Editing a minibinder against cytochrome b5

The target is cytochrome b5: MGKKEESENQVKYYRLEEIQQHNSYKSTWLIIHNKIYDVTKFLEEHPGGEEVLGEQAGGDATESFEDVGHSTDAREMTSTYLIGELHPVSIILCLFN

The starting design is a 63-residue minibinder: PEKLVKKLKKAFAKYNPKLGEAFDRAVKRGEPPEEVAMSIVESDPDAPKAVRELAEEEEEESQ

Predicted structure:
């Protein structure tokens, strides 16, 4: 039983609790501008290049990302490793915190 | 927090005036604004967009 979904872009939402579990070299997720990136393989392929971003594993790396600028590697990261967006419930919690 | 509550009401109302009204009434009854907003997000498909737009505006204001 399938419904055609081509015309609707489905966004996968992740809550903070799940994202925070991906905080190690074995699995590293980052929040950048409320979008979620699994950068585990990226960091393995670029040792030392984006090290400051790895320090934000499982958390919000927006400020660190803006500090490293918009390098070719940063553009590859944001174009290739996006897995979803921060859940609106988690956004509300962050806004009121 | 009073500014954020007003911004949230406006954000919901932009997408659906009834959502802005429901949010406002619940907060005025003394319900915690973050809980009301989360409930609206869980029940209405337009509310997620309102919350994301507000978050983007808040980032711009902090720069």
């Amino acid at each position: 039983m399938g419904k055609k979904e081509e015309s609707e872009n489905q966004v996968k939402y992740y809550r903070l609790e799940e994202i925070q579990q991906h905080n190690s070299y074995k699995s590293t997720w980052l929040i950048i501008h409320n979008k979620i990136y699994d950068v585990t393989k990226f960091l393995e392929e670029h040792p030392g290049g984006e090290e400051v971003l790895g320090e934000q594993a499982g958390g919000d790396a927006t400020e660190s990302f803006e500090d490293v600028g918009h390098s070719t590697d940063a553009r590859e990261m944001t174009s290739t490793y996006l897995i979803g967006e921060l859940h609106p419930v988690s956004i509300i919690l962050c806004l009121f915190n | 927090p009073e500014k954020l509550v007003k911004k949230l009401k406006k954000a919901f109302a932009k997408y659906n005036p009834k959502l802005g009204e429901a949010f406002d009434r619940a907060v005025k009854r003394g319900e915690p604004p973050e809980e009301v907003a989360m409930s609206i997000v869980e029940s209405d498909p337009d509310a997620p967009k309102a919350v994301r737009e507000l978050a983007e505006e808040e980032e711009e204001e902090s720069q």

None of these binders has been made or tested, so every structure and binding effect described here is a prediction.

The first step makes R52I in the binder's fourth helix, and predicted affinity increases. The arginine forms a salt bridge with target E85, whereas isoleucine rests against target Y13 and P88. Covering these two rings with a nonpolar side chain is probably worth more than the charge pair. Elsewhere, binder V41 gains target I92 and binder E58 loses target L95. This design becomes the incumbent, the best so far, on which edits are made until another surpasses it.

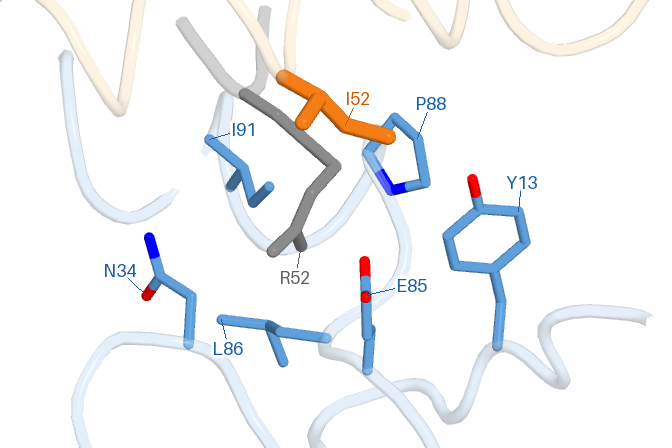
R52I, with the old side chain in gray, the new in orange, and target residues including Y13, E85 and P88 in blue. Here and below, any dashes link polar atoms that lie close in one sampled model; a bond that most other predictions lack is treated as absent in the text.

M38I, in the third helix, leaves predicted affinity about the same. Both side chains cover target V89, I92 and L93, so either hydrophobic shape seems acceptable, although binder E42 loses its salt bridge to target R15. The incumbent keeps M38.

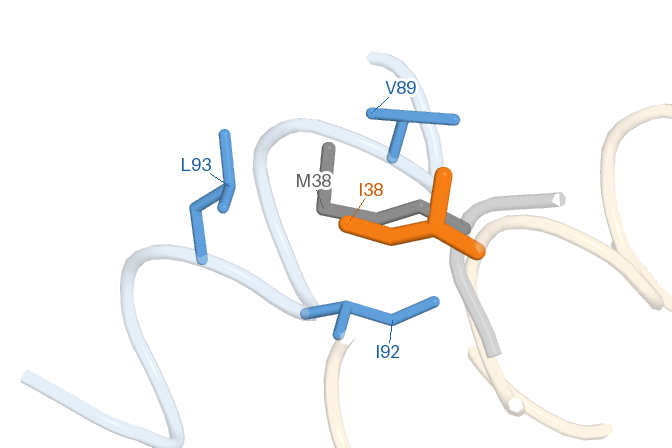
M38I beside target V89, I92 and L93.

With E34R, earlier in that helix, predicted affinity is essentially unchanged. Arginine keeps the glutamate's contact with target F96 and also reaches L93. Reversing the charge makes little difference, which suits a site with nonpolar partners, and the edit is not kept.

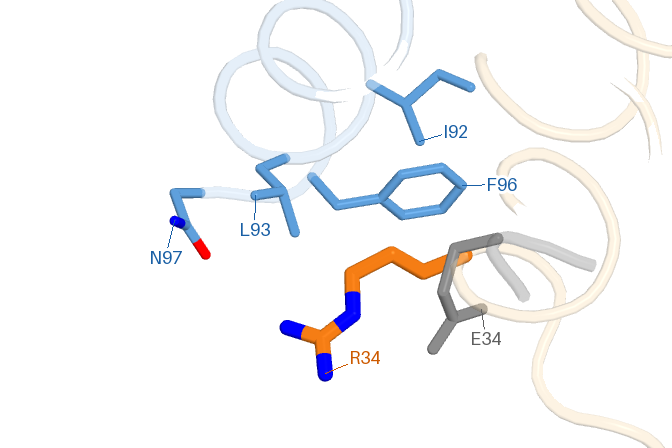
E34R near target L93 and F96.

The next step tries E59W in the fourth helix, and predicted affinity decreases. The glutamate only grazes target H33 and N34. Tryptophan instead lies against target Y13, H87 and P88 and hydrogen bonds to H87, with the binder docked differently. These contacts apparently come at the cost of a better overall arrangement.

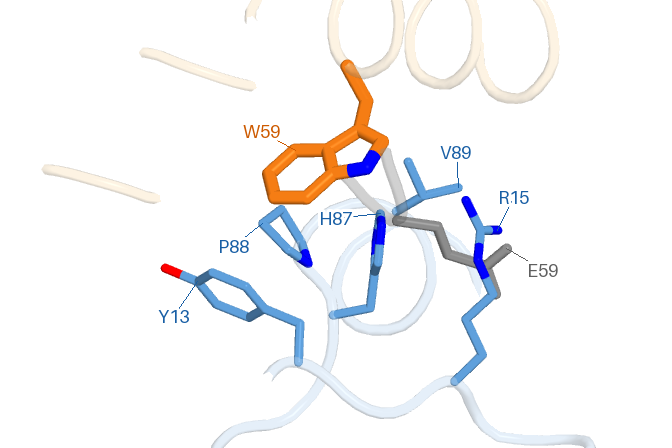
E59W with target Y13, H87 and P88, the old binder laid onto the new pose.

V41S, in the third helix, decreases predicted affinity. Valine sits against target V89 and I92, which the smaller, polar serine hardly reaches. Binder E58 regains target L95, but this does not seem to repay the loss of hydrophobic packing.

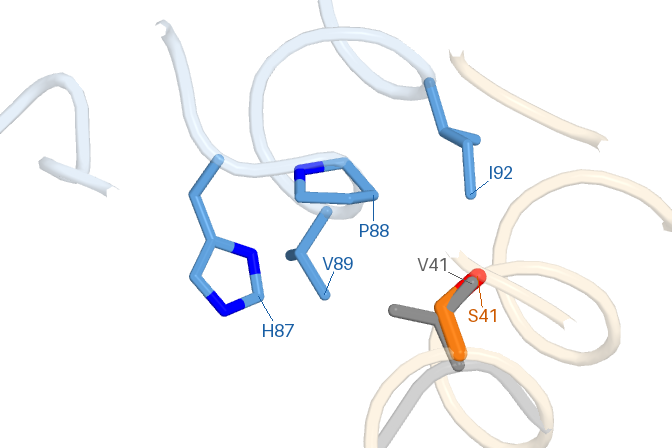
V41S among target P88, V89 and I92.

When M38E and P48G are made together, predicted affinity decreases sharply. In the incumbent, M38 covers target V89, I92 and L93, and P48 meets target P88. The edited binder cannot be placed reliably, so its contacts are unknown. A charge on that greasy patch is a plausible cause, though glycine may also loosen the fourth helix.

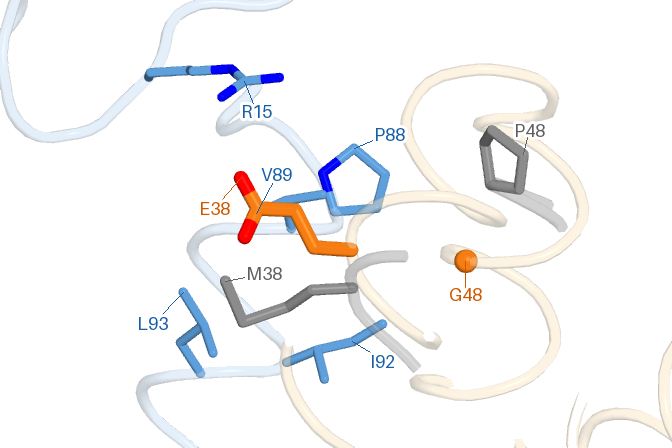
M38E and P48G with target P88, V89, I92 and L93.

Pairing A55G with E59D in the fourth helix increases predicted affinity. Glycine gives up most of the alanine's contact with target I91, while aspartate lies against target H33 and hydrogen bonds to it, where glutamate only brushed it. Binder L54 and E58 both gain target L95, and binder V41 loses target I92. The smaller side chains may let the helix settle closer, but neither edit can be credited alone. Both enter the incumbent.

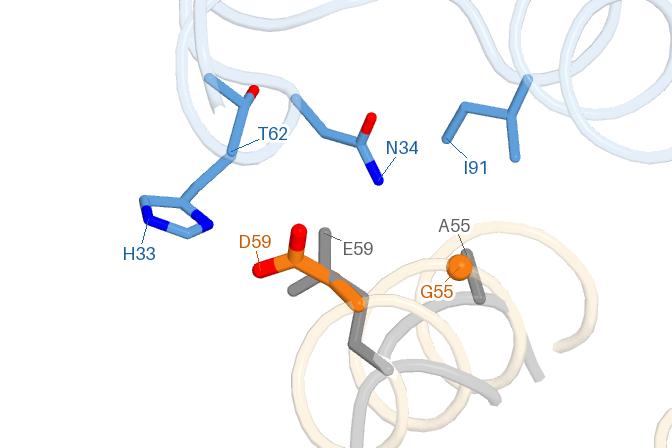
A55G and E59D near target H33, N34 and I91.

The following step combines V51I with I52R, and predicted affinity decreases. Binder position 51 touches target P88, I91 and I92 with either side chain. Arginine at 52 restores the salt bridge to target E85 and hydrogen bonds to Y13, but leaves P88, and binder V5 loses target F96. The polar gains appear not to replace the lost packing.

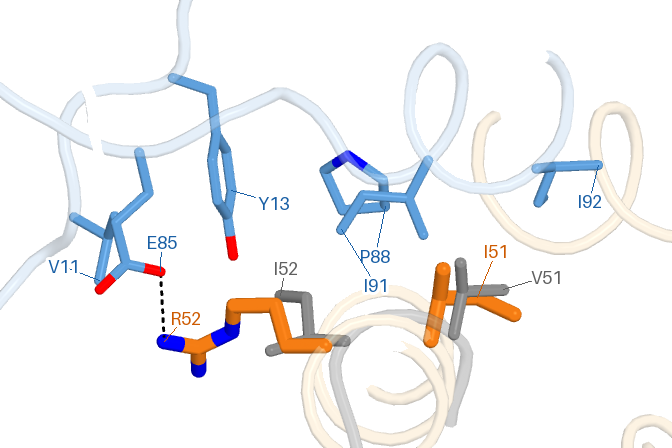
V51I and I52R with target Y13, E85, P88, I91 and I92.

L4F in the first helix, together with E58K in the fourth, brings a large decrease in predicted affinity. Position 4 still meets target L95 and F96, and position 58 still meets L95, but binder D59 loses its hydrogen bond to target H33. Either the bulkier ring or the reversed charge might disturb the fit.

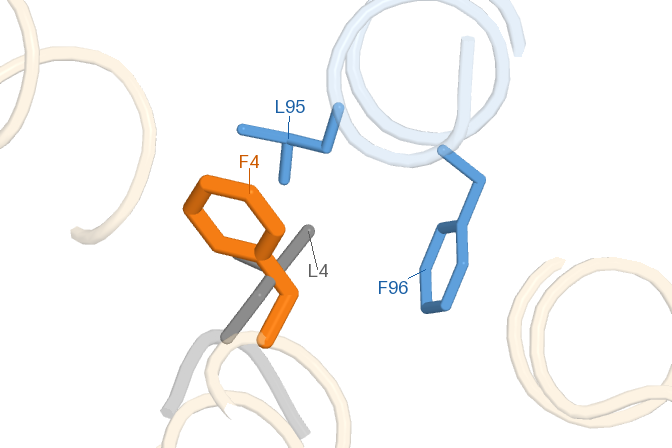
L4F beside target L95 and F96.

Next comes I52R alone, and predicted affinity decreases steeply. Arginine again pairs with target E85 and touches Y13 while giving up P88, which supports the reading of the first step. The decrease is milder when V51I accompanies it, so that edit may partly compensate in the arginine background.

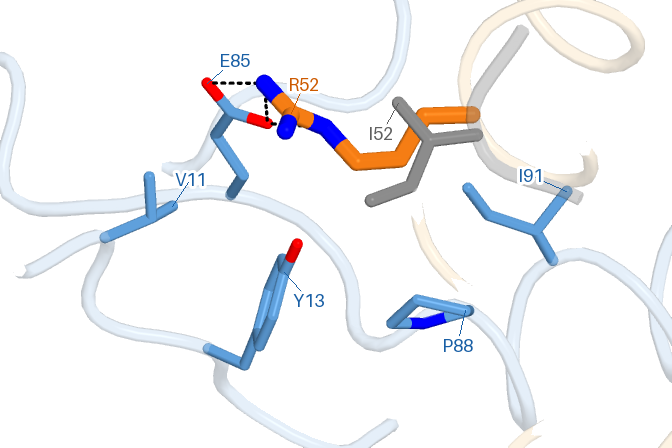
I52R near target Y13, E85 and P88.

With L8D in the first helix, predicted affinity decreases greatly. Leucine presses against target F96, whereas aspartate only skims L95, and the binder adopts another pose. A short, charged side chain is costly to remove from water and is probably a poor partner for the phenyl ring.

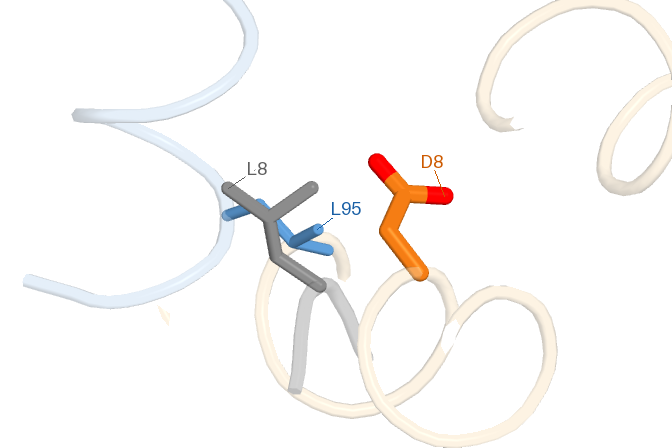
L8D with target L95, the old binder laid onto the new pose.

Making L4M and D59A together decreases predicted affinity. Methionine keeps the leucine's contacts with target L95 and F96, but alanine cannot supply the hydrogen bond to target H33. Binder E56 also comes near the like-charged target E85, and binder V41 and E42 slip off target V89. Any of these changes could contribute.

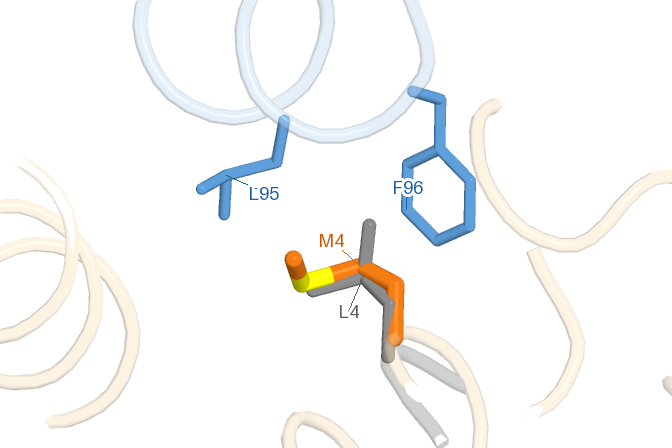
L4M beside target L95 and F96.

For V41F with E58D, the result is a large decrease in predicted affinity. The incumbent's V41 fits against target P88 and V89, and its E58 against target L95. No dependable model of the new complex emerges. Phenylalanine may be too large for the valine's place, or aspartate too short to reach L95.

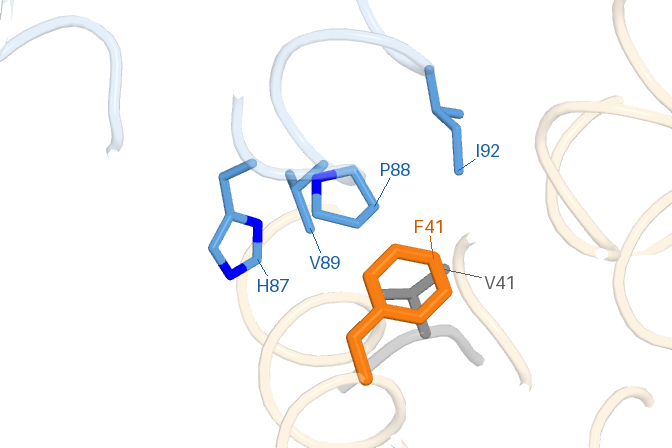
V41F among target H87, P88, V89 and I92.

Another step joins E34Y to L54I, and predicted affinity decreases strongly. The edited positions keep their respective target partners, F96 and L95. The losses lie elsewhere: binder V5 leaves target F96, binder V41 leaves target V89, and binder E42 no longer pairs with target R15. M38I loses that salt bridge at no evident cost, so the contacts do not fully explain this result.

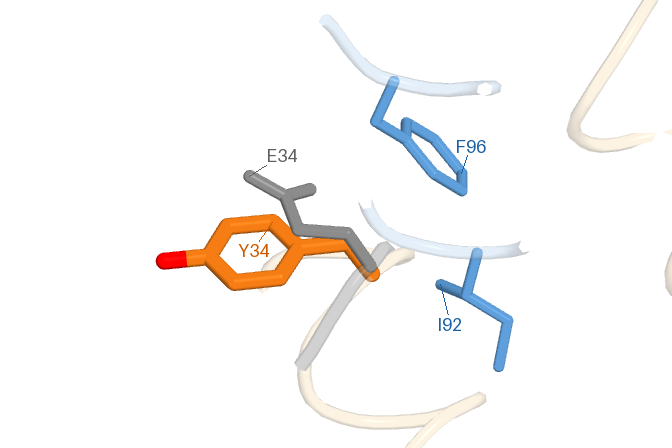
E34Y near target I92 and F96.

E42R in the third helix and I52W in the fourth together decrease predicted affinity by a wide margin. The incumbent's E42 pairs with target R15 and touches V89, while its I52 rests on target Y13 and P88. The new complex is too uncertain for its contacts to be read. The added arginine may repel target R15, and tryptophan may overfill the isoleucine's place, but the two effects cannot be separated.

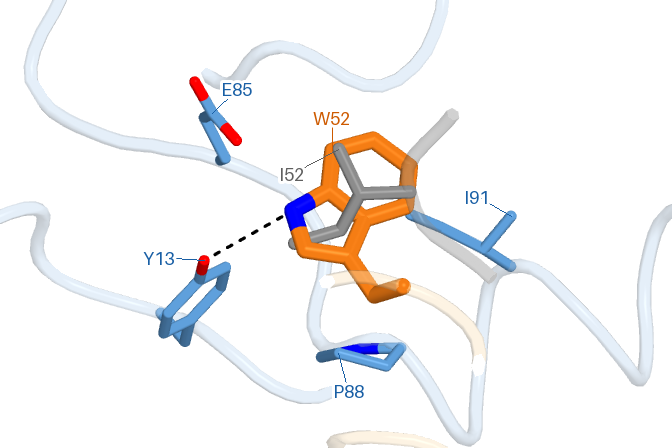
I52W near target Y13, E85, P88 and I91.

With E34K and P48A, predicted affinity increases. Lysine adds target L93 to the glutamate's contact with F96, and alanine nestles against target P88, which the proline by now scarcely reaches. Binder V41 regains target I92, while binder V5 loses target F96. E34R also reaches L93 without benefit, which hints at a role for the alanine, but neither edit is isolated. Both are kept.

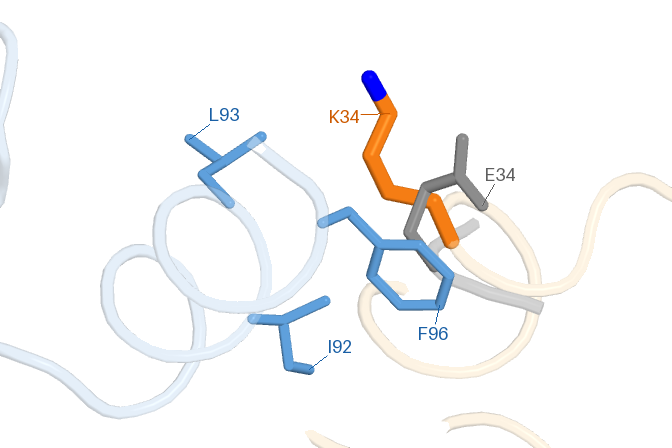
E34K with target I92, L93 and F96.

This incumbent is the best design overall, carrying E34K, P48A, R52I, A55G and E59D. Its predicted affinity is far above that of the starting design, and its interface is modelled with confidence.

Its sequence is: PEKLVKKLKKAFAKYNPKLGEAFDRAVKRGEPPKEVAMSIVESDPDAAKAVIELGEEEDEESQ

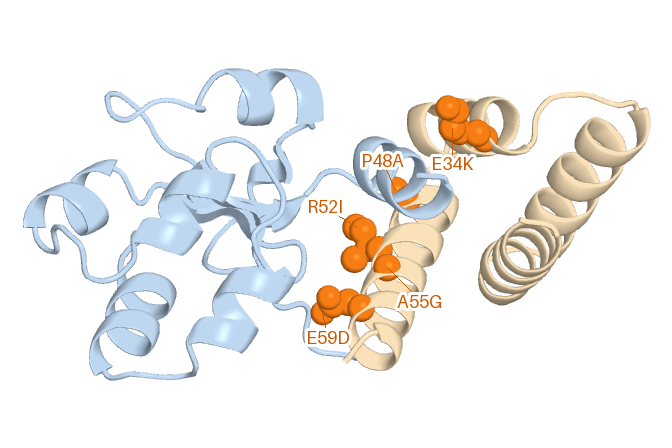
The final complex, with the target in pale blue, the binder in pale orange, and side chains that differ from the start as orange spheres.

The predictions favor a binder that covers the target's hydrophobic helix, from P88 to F96, with nonpolar side chains of modest size. Binder L4 and L8 meet target F96, binder M38 and V41 cover target V89 and I92, and binder V51 spans target P88, I91 and I92. The clearest preference is at binder position 52, where isoleucine against target Y13 and P88 is favored over a salt-bridging arginine. Position 38 accepts methionine or isoleucine, and position 34 tolerates either charge.

Around this core, the favored design has small residues at 48 and 55, with the binder's G55 backbone hydrogen bonding to target N34, and an aspartate at 59 bonding to target H33, though these choices all come from paired edits. It also keeps binder E42 paired with target R15. The predictions argue against serine at binder position 41, aspartate at 8 and tryptophan at 59. Less certainly, since other edits accompany them, they also disfavor glutamate at 38, arginine at 42 and aromatic rings at 4, 34, 41 and 52.